# A nanobody against a DUF3240 family protein

The surface this nanobody covers is made up of a helix, a loop and neighbouring strands, with a mixture of hydrophobic, polar and charged side chains. It belongs to a DUF3240 family protein from Thiomicrorhabdus, and the sequence used may be a single domain of that protein.

Target sequence: MTNSMTNLTDSSVTHVMEEHNVMLHLILPANQVNDVVDCLLAEKPALFFTVIQTQGYGQPQERLTVREQVAGYQNKMMVQIECSEALARQLLVNIKQELPTATINYRILPLIEHGQL

Starting nanobody: QVQLQESGGGLVQAGGSLRLSCAASGITISNQILAWYRQTPGKQRERIAIILNGGFTYYVDSVKGRFTISRDDAKNTMYLQMNSLIPEDTAVYYCNLIEQSSGRAEEFWGRGTQVTVSS

The predicted pose of the binder on its target:
């Protein structure tokens, strides 16, 4: 009896205690944001994510469009998703499957801590 | 409690216009993700327009150039301006809010409003 309860408690805690421990960054052109957002909104329960506009510097001139060569930077969007590492990796798989021709740079960043004050 | 209430639906002839409204209570819409969905019988609900923080908007191809999503934070209301309507736009339209708070997300839905476009 005692051993059975201890084993069940340990297993249940492991499955239930998965937490948000990473921030997934996706960096992509504005015209691909809607398709990525569609992938994110397909997840249940709803994901926390934010979208911010960035100006990307440092690309070689030959990788820039004419408009970007005049501006001196690329307009890129960054999508930030706070989630578990397992979910972040699954999202990358799902996005690649749904958008196989897209060029999306990503980073998975560990979160030391998250919370609400 | 959070409530979203759509209004402005109805019957309109092809080529016409409608403006849908979604009034929110129990939550402020500022800094939240807002979207319009529509559903025809026998099909899955489709997101047709979304507005993100900072005013970034995205549309599905079938409504791009004809529909405009907007919000008025002072009235706590979002809108969908629908122009050049075609019979294929006939559907129940739902407003959707995703609350973005403290690294969490919570999703809220309106009850829907019928739009019928006659030929």
């Amino acid at each position: 009896m005692t051993n059975s309860m201890t084993n069940l408690t340990d297993s249940s805690v492991t499955h239930v205690m998965e937490e948000h421990n990473v921030m997934l960054h996706l960096i992509l052109p504005a015209n691909q944001v809607n398709d990525v957002v569609d992938c994110l909104l397909a997840e249940k329960p709803a994901l926390f994510f934010t979208v911010i506009q960035t100006q990307g510097y440092g690309q070689p001139q030959e990788r820039l469009t004419v408009r970007e060569q005049v501006a001196g930077y690329q307009n890129k969007m960054m999508v930030q998703i706070e989630c578990s590492e397992a979910l972040a990796r699954q999202l990358l798989v799902n996005i690649k499957q749904e958008l196989p021709t897209a060029t999306i740079n990503y980073r998975i960043l560990p979160l030391i801590e998250h919370g609400q004050l | 409690q959070v409530q979203l209430q759509e209004s402005g639906g109805g019957l309109v002839q092809a080529g016409g216009s409608l403006r849908l409204s979604c009034a929110a209570s129990g939550i402020t819409i500022s800094n939240q993700i807002l979207a319009w969905y529509r559903q025809t019988p026998g099909k899955q609900r489709e997101r047709i327009a979304i507005i993100l923080n900072g005013g970034f908007t995205y549309y599905v191809d079938s409504v791009k150039g004809r529909f405009t999503i907007s919000r008025d934070d002072a009235k706590n209301t979002m809108y969908l301006q629908m122009n050049s309507l075609i019979p294929e736009d006939t559907a129940v339209y739902y407003c959707n809010l995703i609350e973005q708070s403290s690294g969490r997300a919570e999703e809220f839905w309106g009850r829907g409003t019928q739009v019928t476009v006659s030929s």

All structures and outcomes here are computed, not measured, with the effect of each swap judged from how a structure prediction model scores the interface. Residues are numbered sequentially along each chain, without an antibody numbering scheme. Each step makes one or two swaps in the parent sequence, meaning the best design so far, and is compared with it. At the outset, the model cannot place the nanobody on the target with confidence.

Step 1. Y59T, in the binder's CDR2, is inferior by the score. A small polar side chain replaces an aromatic ring, but neither version docks reliably, so there are no contacts to explain the difference. The starting design remains the parent sequence.

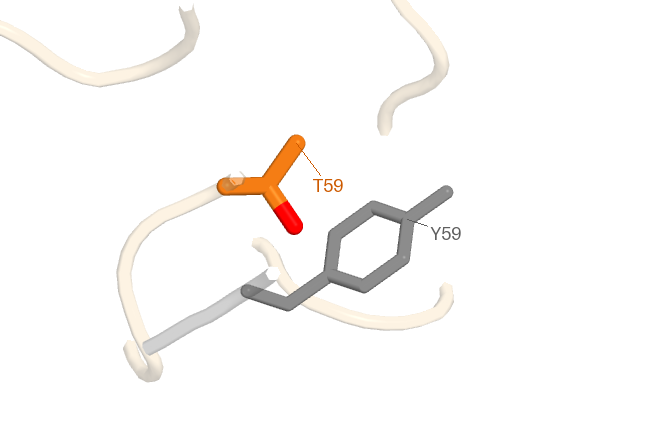
Y59T has no target residue near enough to draw; in all close-ups the old side chain is gray, the new one orange and target residues blue. Throughout, dashed lines are the polar contacts of just the one model drawn; the description keeps to bonds found in a majority of the models.

Step 2. S102L, in CDR3, has a negative predicted effect. Leucine adds hydrophobic bulk and gives up the serine hydroxyl, but with the complex still unsettled, neither change can be tied to the result. Ser102 stays.

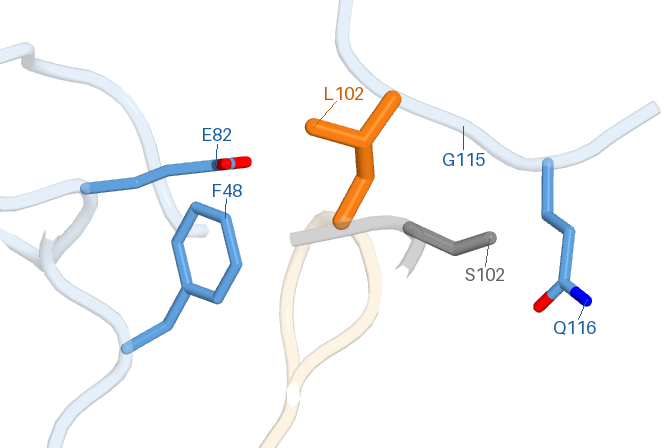
S102L with the target's Phe48, Glu82, Gly115 and Gln116.

Step 3. Q100I, also in CDR3, is expected to hurt. Trading a flexible amide for a branched hydrocarbon leaves the nanobody without a dependable position, and the cause of the decline is unclear. The swap is dropped.

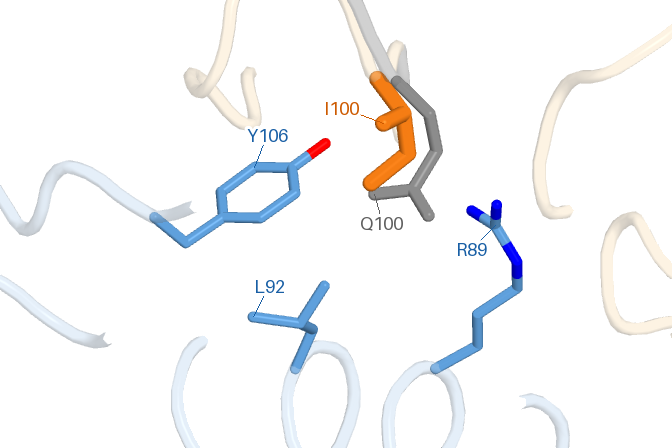
Q100I, with the old binder laid onto the new pose, beside the target's Arg89, Leu92 and Tyr106.

Step 4. With Q100Y and S102P together, predicted affinity falls. Tyrosine brings a ring to CDR3 and proline restricts its backbone, yet no credible complex emerges. The two effects cannot be separated, and the parent sequence is unchanged.

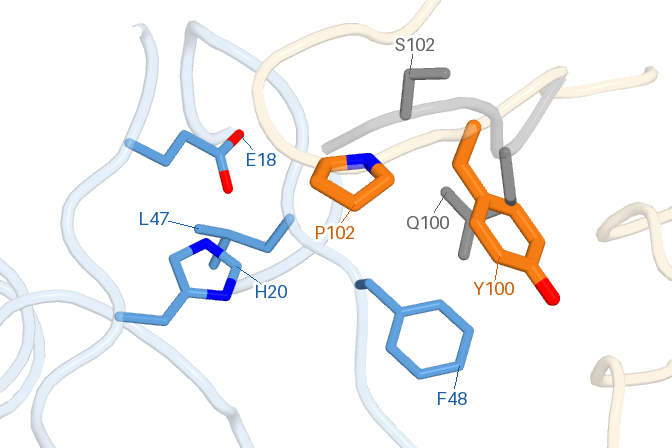
Q100Y and S102P, with the old binder laid onto the new pose, beside the target's Glu18, His20, Leu47 and Phe48.

Step 5. Y58L and Y59V, side by side in CDR2, raise predicted affinity sharply. The nanobody now settles into a defined position. Its Leu58 rests against Val33 and Val37 on the target's helix, while the backbone of its Val59 hydrogen-bonds to the target's Asn34. Leucine plausibly fits this small hydrophobic patch better than tyrosine does, although this step alone cannot divide the credit. Both swaps enter the parent sequence.

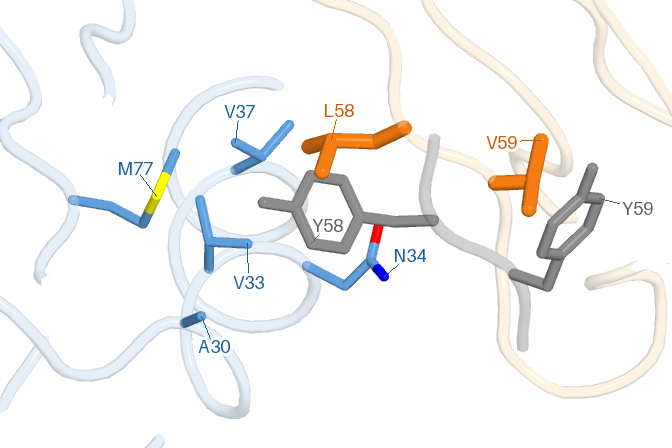
Y58L and Y59V with the target's Ala30, Val33, Asn34, Val37 and Met77.

Step 6. A105D, in CDR3, is far inferior by the score. In the parent sequence, the binder's Ala105 makes a backbone-to-backbone hydrogen bond with Ala46 in the target's loop; with aspartate, the model loses confidence in the whole arrangement. Aspartate has the same backbone groups, so its side chain is the likely problem, perhaps because extra size and charge are hard to accommodate where the chains run so close. Ala105 is retained.

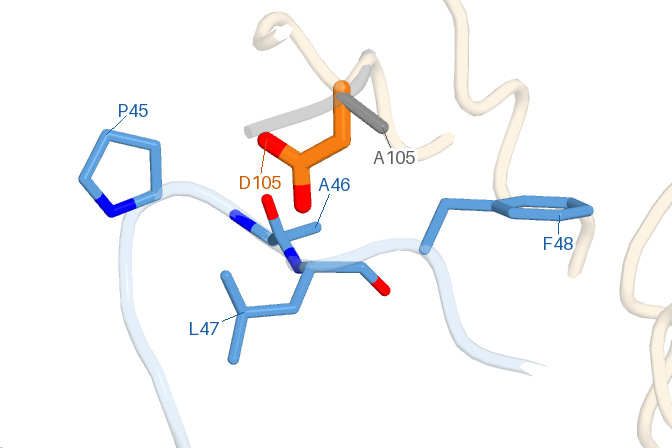
A105D, laid onto the earlier design's pose, with the target's Pro45, Ala46, Leu47 and Phe48.

Step 7. G54N, in CDR2, has a positive predicted effect. Glycine had no lasting contact, whereas asparagine hydrogen-bonds to the target's Thr50 and to the backbone of its Val51. An amide can both donate and accept hydrogen bonds, which probably suits this exposed stretch of strand. Other binder residues adjust: Leu52 gains contact with Thr50, Asn53 goes from packing against Thr50 to hydrogen-bonding with it, Phe56 leaves the target's Gln53, and Ser102 switches its hydrogen bond from Glu82 to Asn21. The swap is carried forward.

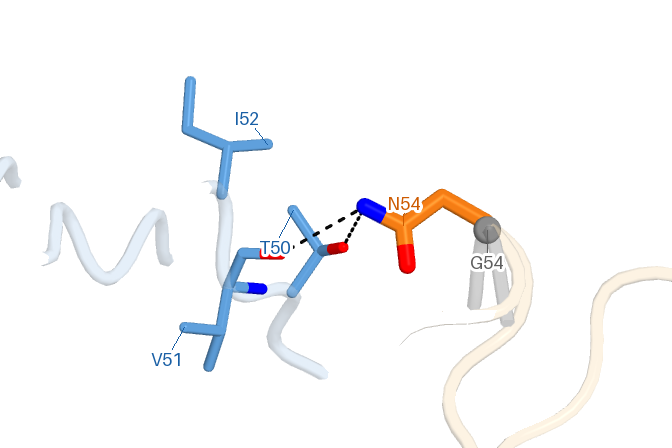
G54N with the target's Thr50, Val51 and Ile52.

Step 8. I98T, in CDR3, is expected to hurt badly. Isoleucine lies against the target's Ala46 and Phe48, but the smaller, more polar threonine only grazes Ala46. The binder's Ile33, in CDR1, also loses Phe48 and Phe49, and its Asn53 loses the bond to Thr50, with only a new contact between Ala105 and the target's Ala46 in return. Ile98 appears to support a wider hydrophobic cluster around Phe48, and it stays in the parent sequence.

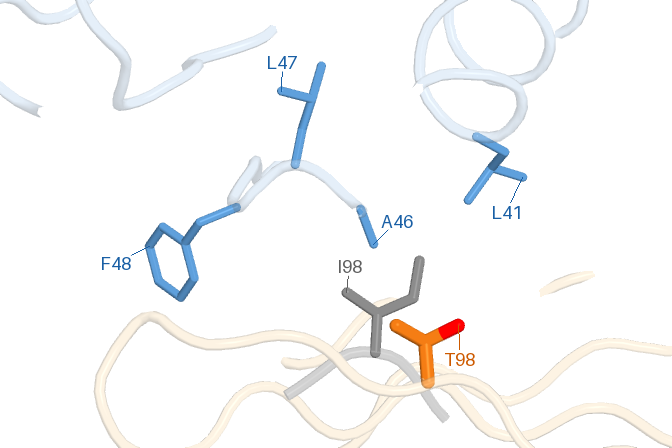
I98T with the target's Leu41, Ala46, Leu47 and Phe48.

Step 9. L52E in CDR2, paired with E99S in CDR3, sends predicted affinity steeply down. The binder's Leu52 had been nestled against the target's Thr50 and Val51, while its Glu99 only brushed Phe48. The variant has no reliable docking position. Putting a carboxylate on a largely nonpolar contact is a plausible cause, but neither swap is tested alone. Both are discarded.

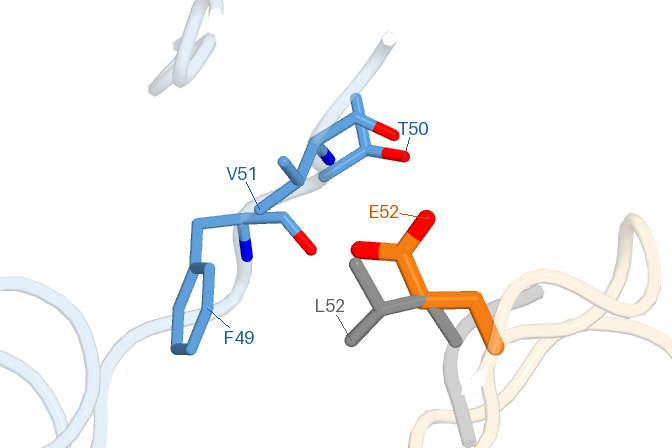
L52E, laid onto the earlier design's pose, with the target's Phe49, Thr50 and Val51.

Step 10. L58V, in CDR2, has a strongly negative predicted effect. Leucine covers Val33, Asn34 and Val37 of the target's helix, and with valine the complex is no longer confidently modelled. Hydrophobic character alone is evidently insufficient: valine is one carbon shorter and branches nearer the backbone, so it may fail to reach across the patch. Leu58 is kept.

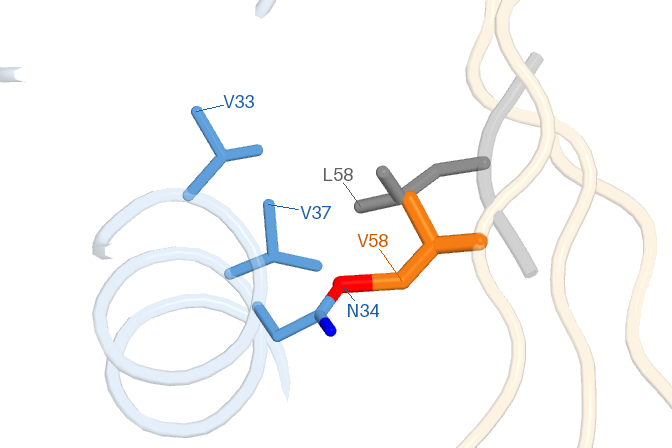
L58V with the target's Val33, Asn34 and Val37.

Step 11. V59H, in CDR2, leaves predicted affinity essentially unchanged. Histidine makes the same hydrogen bond to the target's Asn34 that valine does. The bond comes from the binder's backbone, which probably explains why such different side chains perform alike. The parent sequence keeps Val59.

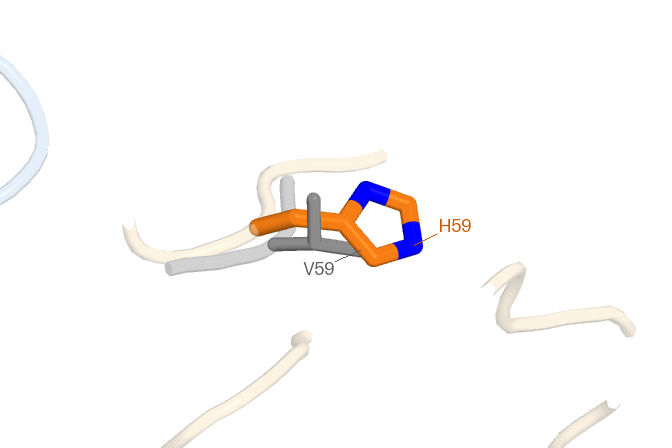
V59H, with no target residue near enough to draw.

Step 12. L52F, in CDR2, is superior by the score. Leucine touched the target's Thr50 and Val51; phenylalanine keeps Val51, gives up Thr50 and reaches Val37 and Phe49. The larger ring seems to fill the hydrophobic space between helix and strand more completely. Elsewhere in the binder, Asn54 now packs against Thr50 instead of hydrogen-bonding to it, Ser102 regains its bond to Glu82, and Leu58 loses contact with Asn34. Phe52 joins the parent sequence.

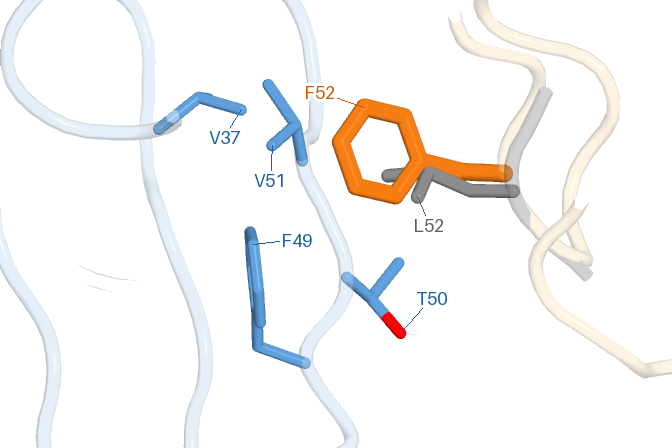
L52F with the target's Val37, Phe49, Thr50 and Val51.

Step 13. I98W and A105I, both in CDR3, make the design far inferior by the score. The parent sequence has Ile98 against the target's Ala46 and Phe48, and Ala105 backbone-bonded to Ala46. With both enlarged, the model finds no convincing placement. Crowding against the target's loop is a reasonable inference, though either swap or both could be responsible. Neither is kept.

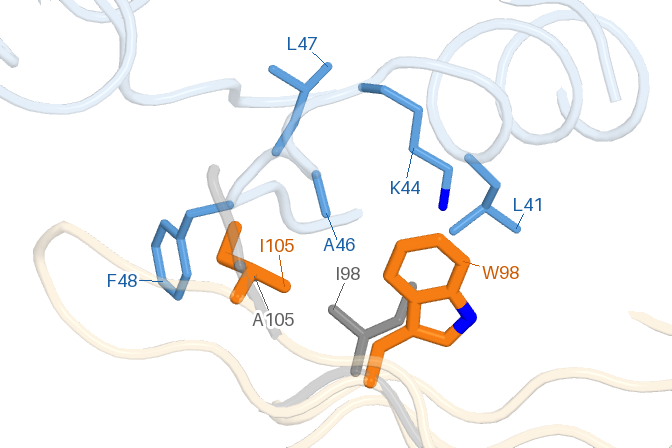
I98W and A105I with the target's Leu41, Lys44, Ala46, Leu47 and Phe48.

Step 14. V59Y, which restores the starting residue in CDR2, has a neutral predicted effect. The backbone bond to the target's Asn34 persists, while the binder's Leu58 regains contact with Asn34 and its Ser102 loses the bond to Glu82. Since tyrosine does as well as valine here, Y58L probably supplied most of the gain in step 5, although the surrounding sequence has changed since then. The parent sequence stands.

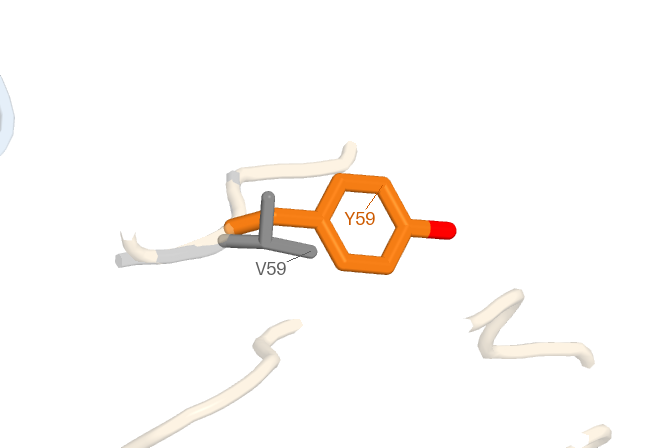
V59Y, with no target residue close enough to appear.

Step 15. V59Y combined with S101I, in CDR3, is expected neither to help nor to hurt. Tyr59 again keeps the backbone bond to the target's Asn34. Ser101 only skimmed the target's Phe48, and isoleucine finds no steady partner. The rest of CDR3 trades contacts: Gly103 gains a backbone hydrogen bond to His20 and Ala105 packs against Ala46 and Leu47, while Ile98 loses Ala46 and Ser102 loses Glu82. These changes may roughly cancel, and the pair is not adopted.

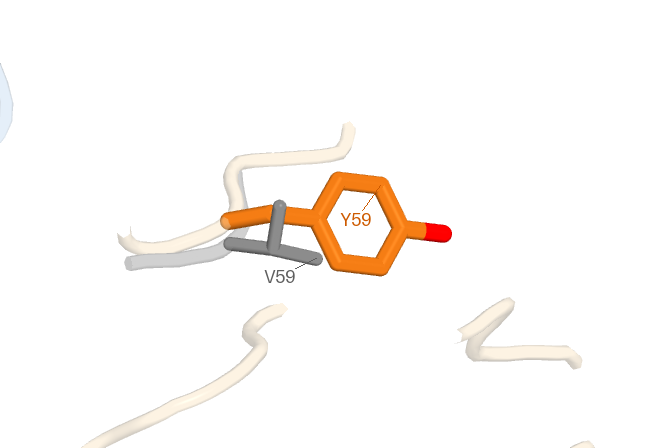
V59Y from this pair, with no target residue within drawing range.

Step 16. S101I alone is about level with the parent sequence by the score. Again a faint touch on the target's Phe48 gives way to no consistent contact. The binder's Ala105 gains packing against Ala46, Leu47 and Phe48, while Ile98 loses Ala46 and Ser102 loses Glu82. An added hydrophobic side chain seems to offer little when it has nothing to lie against. Ser101 stays.

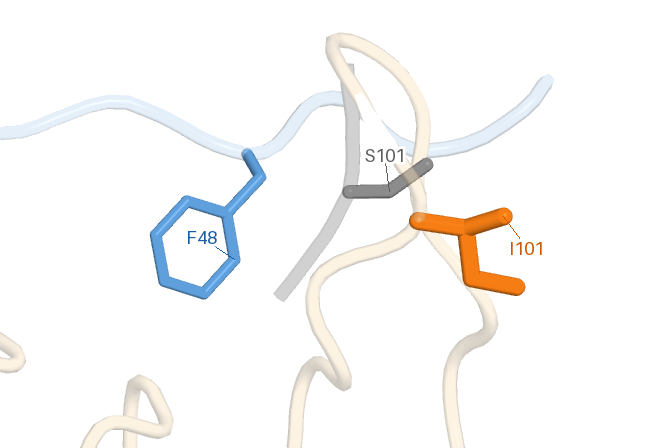
S101I with the target's Phe48.

The best design overall is the one from step 12, carrying L52F, G54N, Y58L and Y59V. It is far superior to the starting nanobody by the score, and its interface is predicted with confidence.

Final nanobody: QVQLQESGGGLVQAGGSLRLSCAASGITISNQILAWYRQTPGKQRERIAIIFNNGFTLVVDSVKGRFTISRDDAKNTMYLQMNSLIPEDTAVYYCNLIEQSSGRAEEFWGRGTQVTVSS

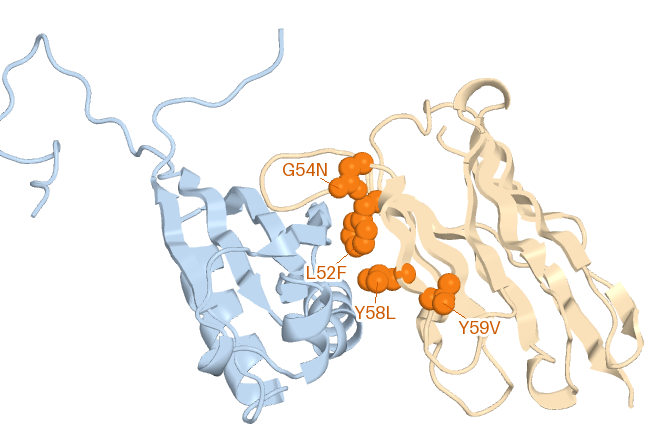
The whole final complex, with the target pale blue, the binder pale orange and side chains that differ from the start as orange spheres.

Against this target, the predictions favor hydrophobic side chains of well-matched size at three binder positions. Leucine at 58 covers the target's Val33 and Val37, phenylalanine at 52 spans Val37, Phe49 and Val51, and isoleucine at 98 meets Ala46 and Phe48. They also favor asparagine at 54, which hydrogen-bonds to the backbone of Val51, and a small alanine at 105, where the binder's backbone pairs with that of Ala46. Positions 59 and 101 tolerate the alternatives tried in the docked design, with no predicted benefit.

Further contacts complete the modelled interface, though no swap tests them in a docked design. The binder's Ile33, Asn53 and Gln100 surround the target's Phe48, its Ile50 meets Leu41, and its Phe56 lies on Val51, Gln53 and Met77. Ser102 and Gly103 supply hydrogen bonds to the target's Glu82. The binder's Arg47, Arg104 and Glu107 form salt bridges with the target's Asp38, Glu43 and Lys44, respectively.

The predictions argue against shortening Leu58 to valine, reducing Ile98 to threonine or placing aspartate at 105, and they suggest avoiding the original tyrosine at 58. Glutamate at 52 and extra bulk at 98 and 105 are also disfavored, with less certainty about each because they appear only in paired swaps.